# Mutating a nanobody against a Balneola STAS/SEC14 protein

The target is a STAS/SEC14 domain-containing protein from an unclassified Balneola.

Target sequence: MYELEFKSHDEIEILEVVATGKLNLESAIEISSKSREKAHNLGYQLLKDLSKLELNAGILQVMEFFDPQKNEKLNIKHKYVITALFVEGSKIDYWKFWETVASNNGLVSKIFMDKEKAFKWLQNKAEEKQK

Starting nanobody: DVQLVESGGGLVQPGGSLRLSCAASGRTFESLVMGWFRQAPGKEREFVVAILPGDYTYDAVSLEGRFTISRDNAKNTVYLQINSLRPEDTAVYYCASFELNYDTTSFKEEVYDYWGQGTLVTVSS

Modelled complex:
Amino acid sequence: MYELEFKSHDEIEILEVVATGKLNLESAIEISSKSREKAHNLGYQLLKDLSKLELNAGILQVMEFFDPQKNEKLNIKHKYVITALFVEGSKIDYWKFWETVASNNGLVSKIFMDKEKAFKWLQNKAEEKQK
Amino acid sequence: DVQLVESGGGLVQPGGSLRLSCAASGRTFESLVMGWFRQAPGKEREFVVAILPGDYTYDAVSLEGRFTISRDNAKNTVYLQINSLRPEDTAVYYCASFELNYDTTSFKEEVYDYWGQGTLVTVSS
């Protein structure tokens, strides 16, 4: 079971998502889909606070998430939505592996262990995009 | 059940390159995570890079892409290519392996079940 809390930061055009509960293949698909759709509909960038998730998944599930033969539901829409992921430091190997595989699949995302740095990164990307 | 033997260490000059080999014996080479660690004198052993089933790779960010891992399944051998060698790369390099499972979330030393004896790389001017 997982829960999502959405917080809109309208002045900086960032949608913050705080996820709690268990992360597995199914919840990872749903979190990704719901958060990207909402960010797209708002025209905002996405900050995912994943620091409170209980990892019920490992390196194998990351590979399965991005494998089109094992995850046919992964029709990633809105890949252009720039995403910062705020994560818990003791699980950094898992999340860095996620970041690498996500990038190889065309997602624009970056991992952070400091939420304020995640916000700053997104704001810098917003400035670049408005050129 | 898995035996790992490193080779290819030696003395090199700064800026040089070196390729280390790790020959594996055992029943399930292709299903193993194969990794490289190093231990400099007086320091703790540290993770360098790993290659997973399906040829996914994961490297320590601090090494700035100077270390490249590859695998030859026909020879049951993993290679570590070290480029632009620096004196701080002087260390004993260890090949290590473990079987990836659904609970694996880390590439830290504690998850590795099998270890080689190590091969010494010395970078000196």

Numbering is sequential along each chain and follows no antibody scheme. All structures and binding outcomes here come from computation rather than experiment.

The target site is largely helical, combining hydrophobic I59, L60, M63, F97 and V101 with acidic E64, D67 and D93 and a loop spanning L55 to G58. The binder's CDR2 lies against target F97 and its neighbours, while CDR3 covers I59 and L60 and hydrogen-bonds to the target backbone.

Each variant is made from, and compared with, the best design so far, called the reference.

## Y102R and F107Y

In CDR3, binder Y102 rests on target L60. Binder F107 contacts target I59, and its backbone hydrogen-bonds to D93. Is this variant a predicted improvement or a regression?

Result: A large regression. No reliable bound structure emerges, so neither mutation can be singled out.

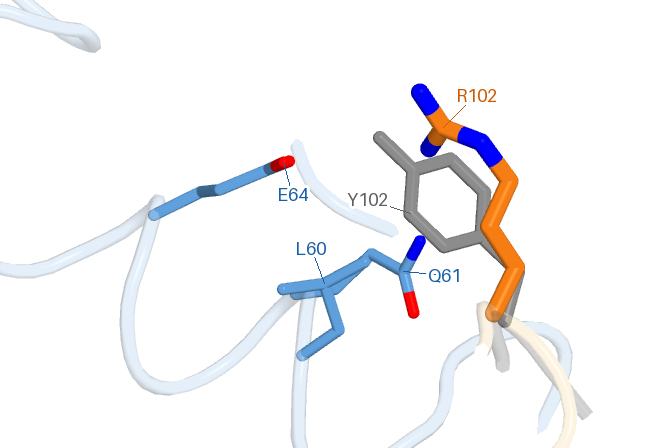
Binder Y102R, with the old side chain gray, the new one orange, and target L60, Q61 and E64 blue. The close-ups each come from a single predicted structure, whose polar contacts are dashed; the text counts only contacts that most of the models share.

## L100I and S106P

Binder L100 lies against target I59 and L60, and binder S106 hydrogen-bonds to target D93. What happens to predicted binding when both CDR3 residues change?

Result: It likely falls sharply, and the binder cannot be placed with confidence. Proline lacks serine's hydroxyl, and both new residues restrict the backbone, so either might distort CDR3.

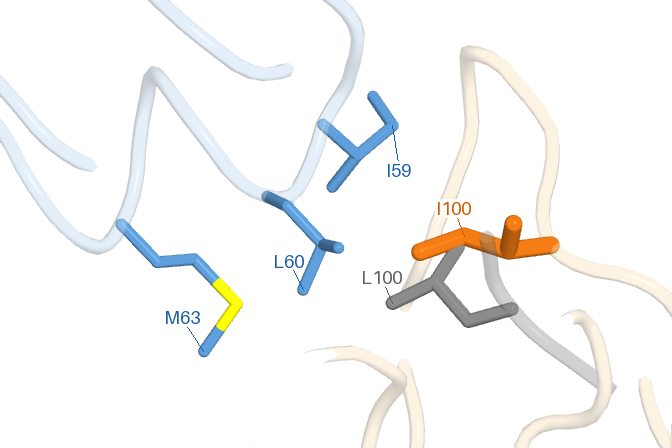
Binder L100I beside target I59, L60 and M63.

## G54R

Binder G54, in CDR2, has no stable target contact. Would arginine make the modelled binding weaker or stronger?

Result: Stronger, most likely. R54 forms a salt bridge with target D67, suggesting that its long, positive side chain reaches a previously unused charge. This variant becomes the reference.

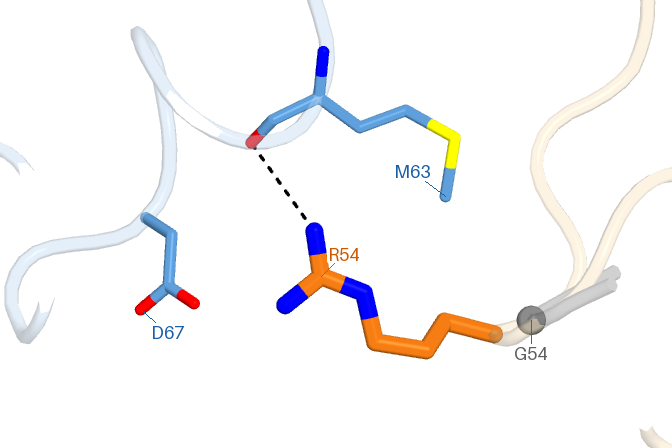
Binder G54R with target M63 and D67.

## T57K

Binder T57, in CDR2, only grazes target F97 and T100. Is lysine expected to be an improvement or a regression?

Result: Neither; it performs on par and is not kept. K57 merely brushes target F97, so the added charge probably finds no partner.

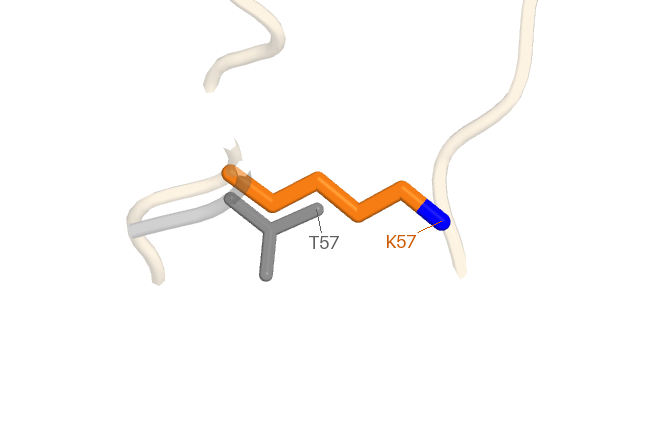
Binder T57K, with no target residue near enough to draw.

## L52F and L100M

Binder L52, in CDR2, sits against target F97, and binder L100 against target I59. What happens to computed binding in this variant?

Result: It likely goes down. F52 still meets target F97 and M100 reaches I59, L60 and M63, but binder Y58 loses its packing against F97. Together the new side chains may crowd the patch, despite the added contacts.

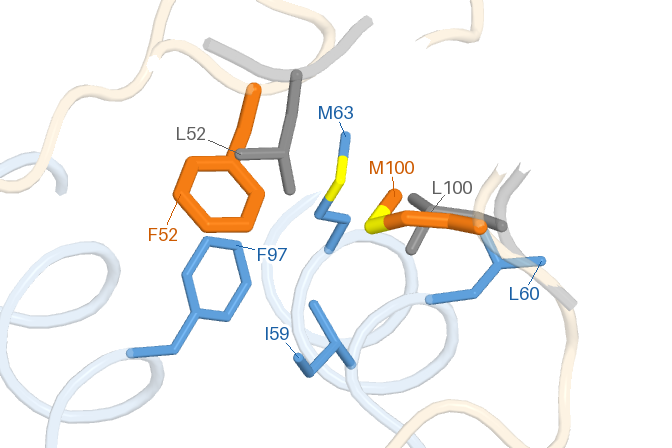
Binder L100M and L52F with target I59, L60, M63 and F97.

## L52F and D103Y

Binder L52 touches target F97, while binder D103, in CDR3, has no lasting partner. Would this variant be expected to bind more weakly than the reference, or more strongly?

Result: Probably neither, and the reference stands. F52 adds target I59 and Y103 meets target N56. However, binder Y58 loses its D93 hydrogen bond and F97 packing, and binder Y102 leaves L60. Gains and losses may cancel.

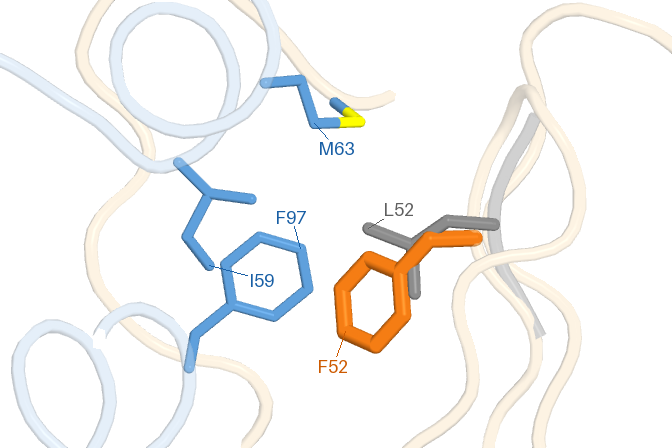
Binder L52F among target I59, M63 and F97.

## L52D

Aspartate replaces binder L52, which leans on target F97. For predicted binding, is that an improvement or a regression?

Result: A severe regression, with no convincing complex. Burying a charge against this hydrophobic surface probably costs it water without offering a partner in return.

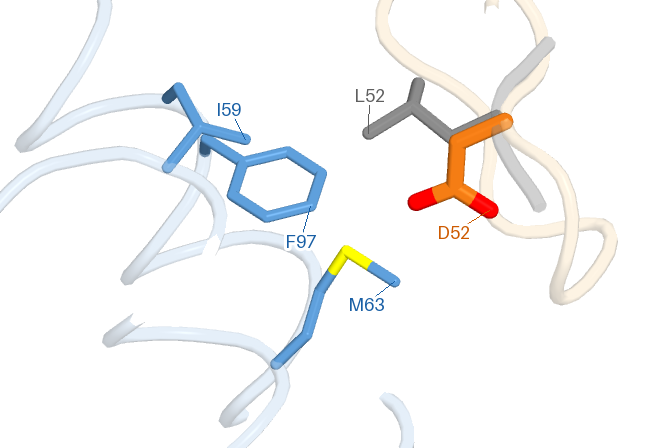
Binder L52D, laid onto the earlier design's pose, with target I59, M63 and F97.

## L100F and T104Q

Binder L100 contacts target I59, and binder T104 pairs with that residue backbone to backbone. What happens to modelled binding here?

Result: It likely drops steeply, leaving no dependable pose. A rigid ring may not fit at position 100, or glutamine may unsettle the backbone pairing; the effects cannot be separated.

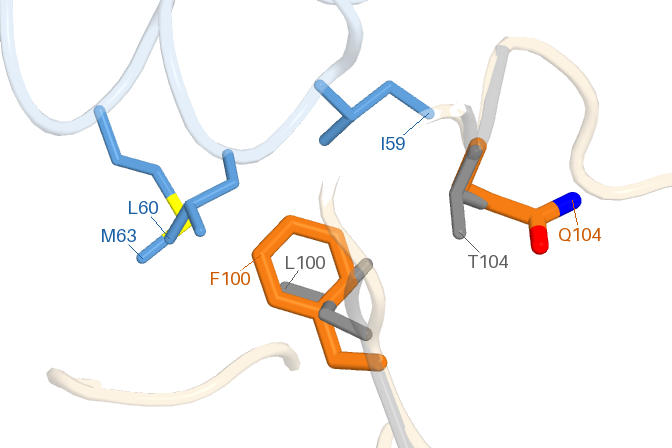
Binder L100F and T104Q with target I59, L60 and M63.

## P53M

Binder P53, in CDR2, skims target M63. Would methionine weaken or strengthen predicted binding?

Result: Probably neither, so proline stays. M53 does settle against target M63, but the extra contact brings no evident benefit.

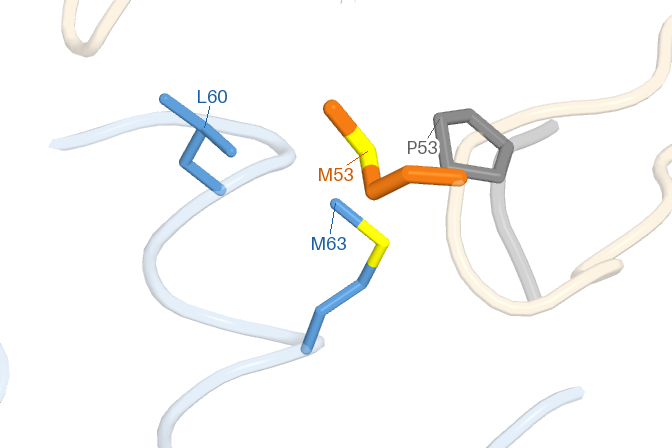
Binder P53M near target L60 and M63.

## Y56D

Binder Y56, in CDR2, spans target M63, F97 and V101. Is aspartate a computed improvement or a regression?

Result: A large regression. D56 scarcely reaches target V101, and binder F107 loses its backbone hydrogen bond to target D93. A short, charged side chain presumably cannot cover this hydrophobic patch as the ring does.

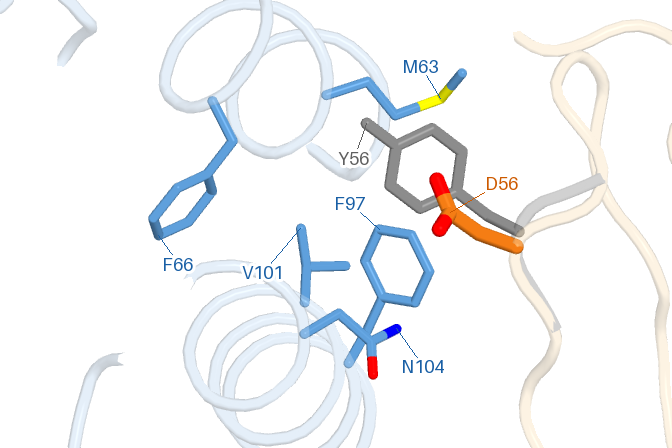
Binder Y56D with target M63, F66, F97, V101 and N104.

## Y102R and D103Y

In the reference, binder Y102 touches target L60 and E64 and hydrogen-bonds to the latter, while binder D103 has no regular contact. What happens to predicted binding?

Result: It likely goes up, and both mutations join G54R in the reference. R102 pairs backbone to backbone with target G58, Y103 lightly touches target N56, A57 and G58, and binder T105 gains packing against target Y94. CDR3 may sit better along the target loop, though neither mutation earns the credit alone. Arginine at 102 is evidently tolerated here, unlike in its pairing with F107Y.

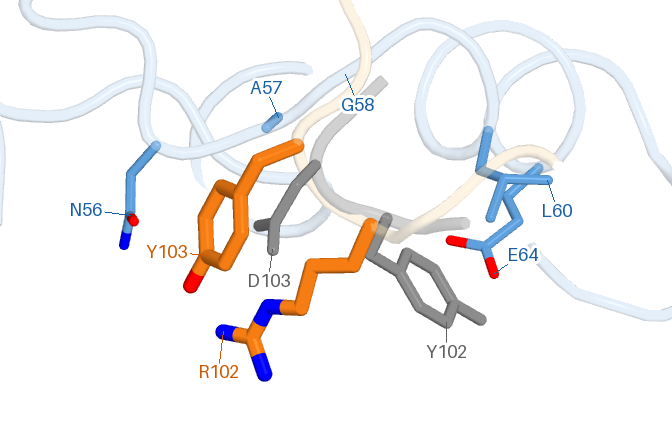
Binder Y102R and D103Y with target N56, A57, G58, L60 and E64.

## S31R and Y56I

Binder S31, in CDR1, makes no consistent contact, whereas binder Y56 covers target M63, F97 and V101. Would the modelled binding be weaker or stronger?

Result: Weaker, most likely. R31 finds no partner, I56 keeps target M63 and F97 but misses V101, and binder Y58 loses its hydrogen bond to target D93. Isoleucine's shorter reach is the more plausible cause, although it is not tested alone.

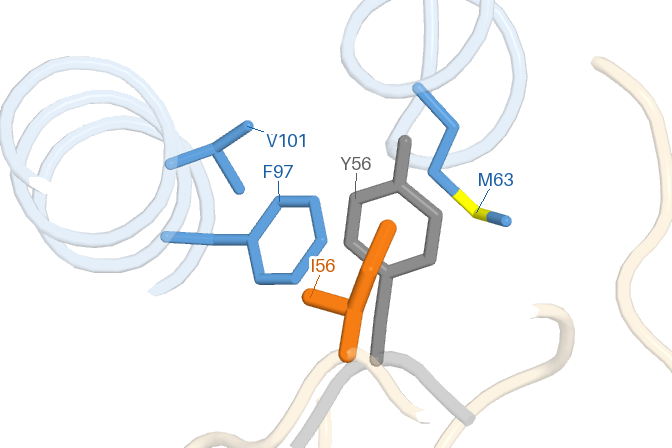
Binder Y56I against target M63, F97 and V101.

## L100M and R102Y

Binder L100 contacts target I59 and L60, and binder R102 bonds through its backbone to target G58. Is methionine with the restored tyrosine a predicted improvement or a regression?

Result: An improvement, and both are carried forward. M100 keeps the same partners, while Y102 retains the backbone bond and adds target Q61, so that bond does not require arginine. Target D93 gains a salt bridge from binder K108 and loses its hydrogen bond from binder S106. Flexible methionine may fit better alongside binder L52 than F52, but its contribution is not isolated.

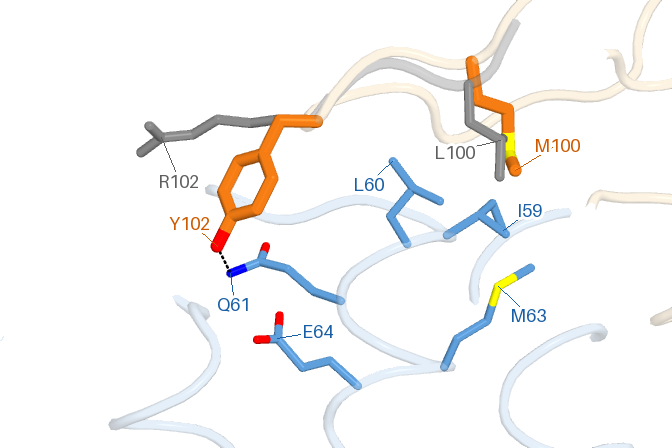
Binder R102Y and L100M with target I59, L60, Q61, M63 and E64.

## Y56E and Y103F

Binder Y56 lies across target M63, F97 and V101, and binder Y103 now rests on target N56. What happens to computed binding?

Result: It likely falls a long way. F103 keeps target N56 and adds A57, but E56 holds only F97, and binder K108 loses its salt bridge. The resemblance to Y56D points to glutamate as the probable cause.

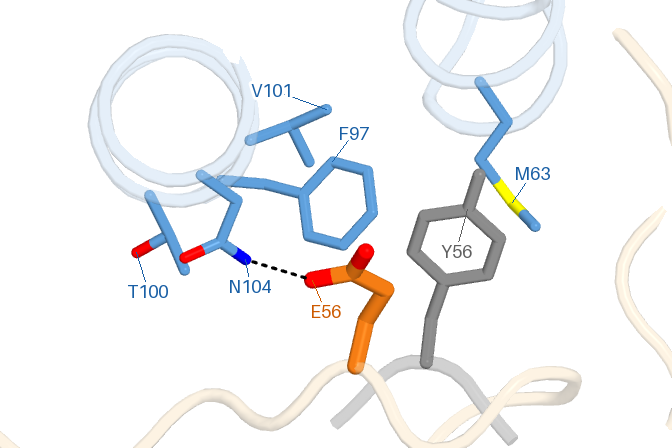
Binder Y56E with target M63, F97, T100, V101 and N104.

## L52F and Y102D

Binder L52 now touches target M63 and F97. Binder Y102 contacts target Q61 and the G58 backbone. Would this variant be expected to bind more weakly or more strongly?

Result: Far more weakly, most likely. F52 trades target M63 for I59, D102 keeps the backbone bond but loses Q61, and binder Y58 lets go of target D93. Aspartate may be repelled by nearby target E64, while phenylalanine may again disturb Y58.

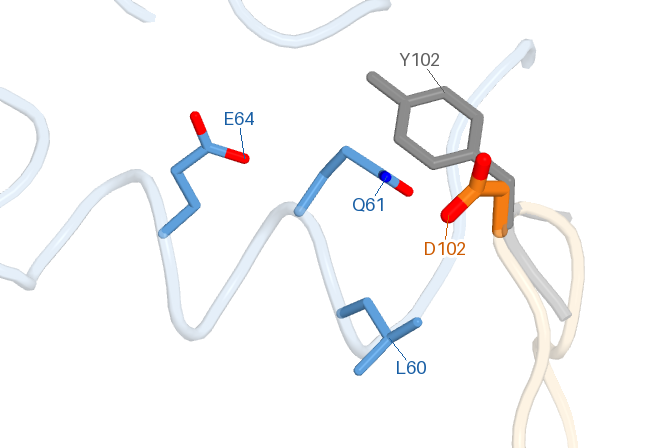
Binder Y102D near target L60, Q61 and E64.

## What this target wants

The best design comes from the L100M and R102Y variant. It differs from the start by G54R, L100M and D103Y, has a confidently modelled interface, and is predicted to bind far better.

Final sequence: DVQLVESGGGLVQPGGSLRLSCAASGRTFESLVMGWFRQAPGKEREFVVAILPRDYTYDAVSLEGRFTISRDNAKNTVYLQINSLRPEDTAVYYCASFEMNYYTTSFKEEVYDYWGQGTLVTVSS

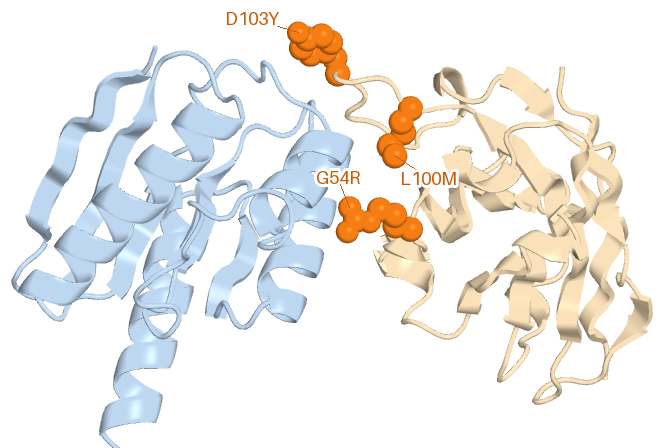
The whole final complex, with the target pale blue, the binder pale orange, and side chains that differ from the start as orange spheres.

The predictions favor a hydrophobic core: binder leucine 52 on target M63 and F97, tyrosine 56 extending to V101, and a flexible aliphatic residue such as methionine at 100 on I59 and L60. Binder Y58, never mutated, links target F97, K96 and D93.

Around that core, they favor positive side chains within reach of target acids, with binder R54 meeting D67 and K108 meeting D93. Binder tyrosines 102 and 103 lie against target Q61 and N56, while the backbones of binder 102, 104, 105 and 107 bond to target G58, I59, Y94 and D93, respectively.

The predictions argue against acidic residues at binder 52 and 56. Less certainly, because these come paired with other mutations, they disfavor aspartate at 102, phenylalanine at 52, isoleucine at 56, isoleucine or phenylalanine at 100, and proline at 106. Overall, they favor new contacts that leave the hydrophobic core and backbone bonds intact.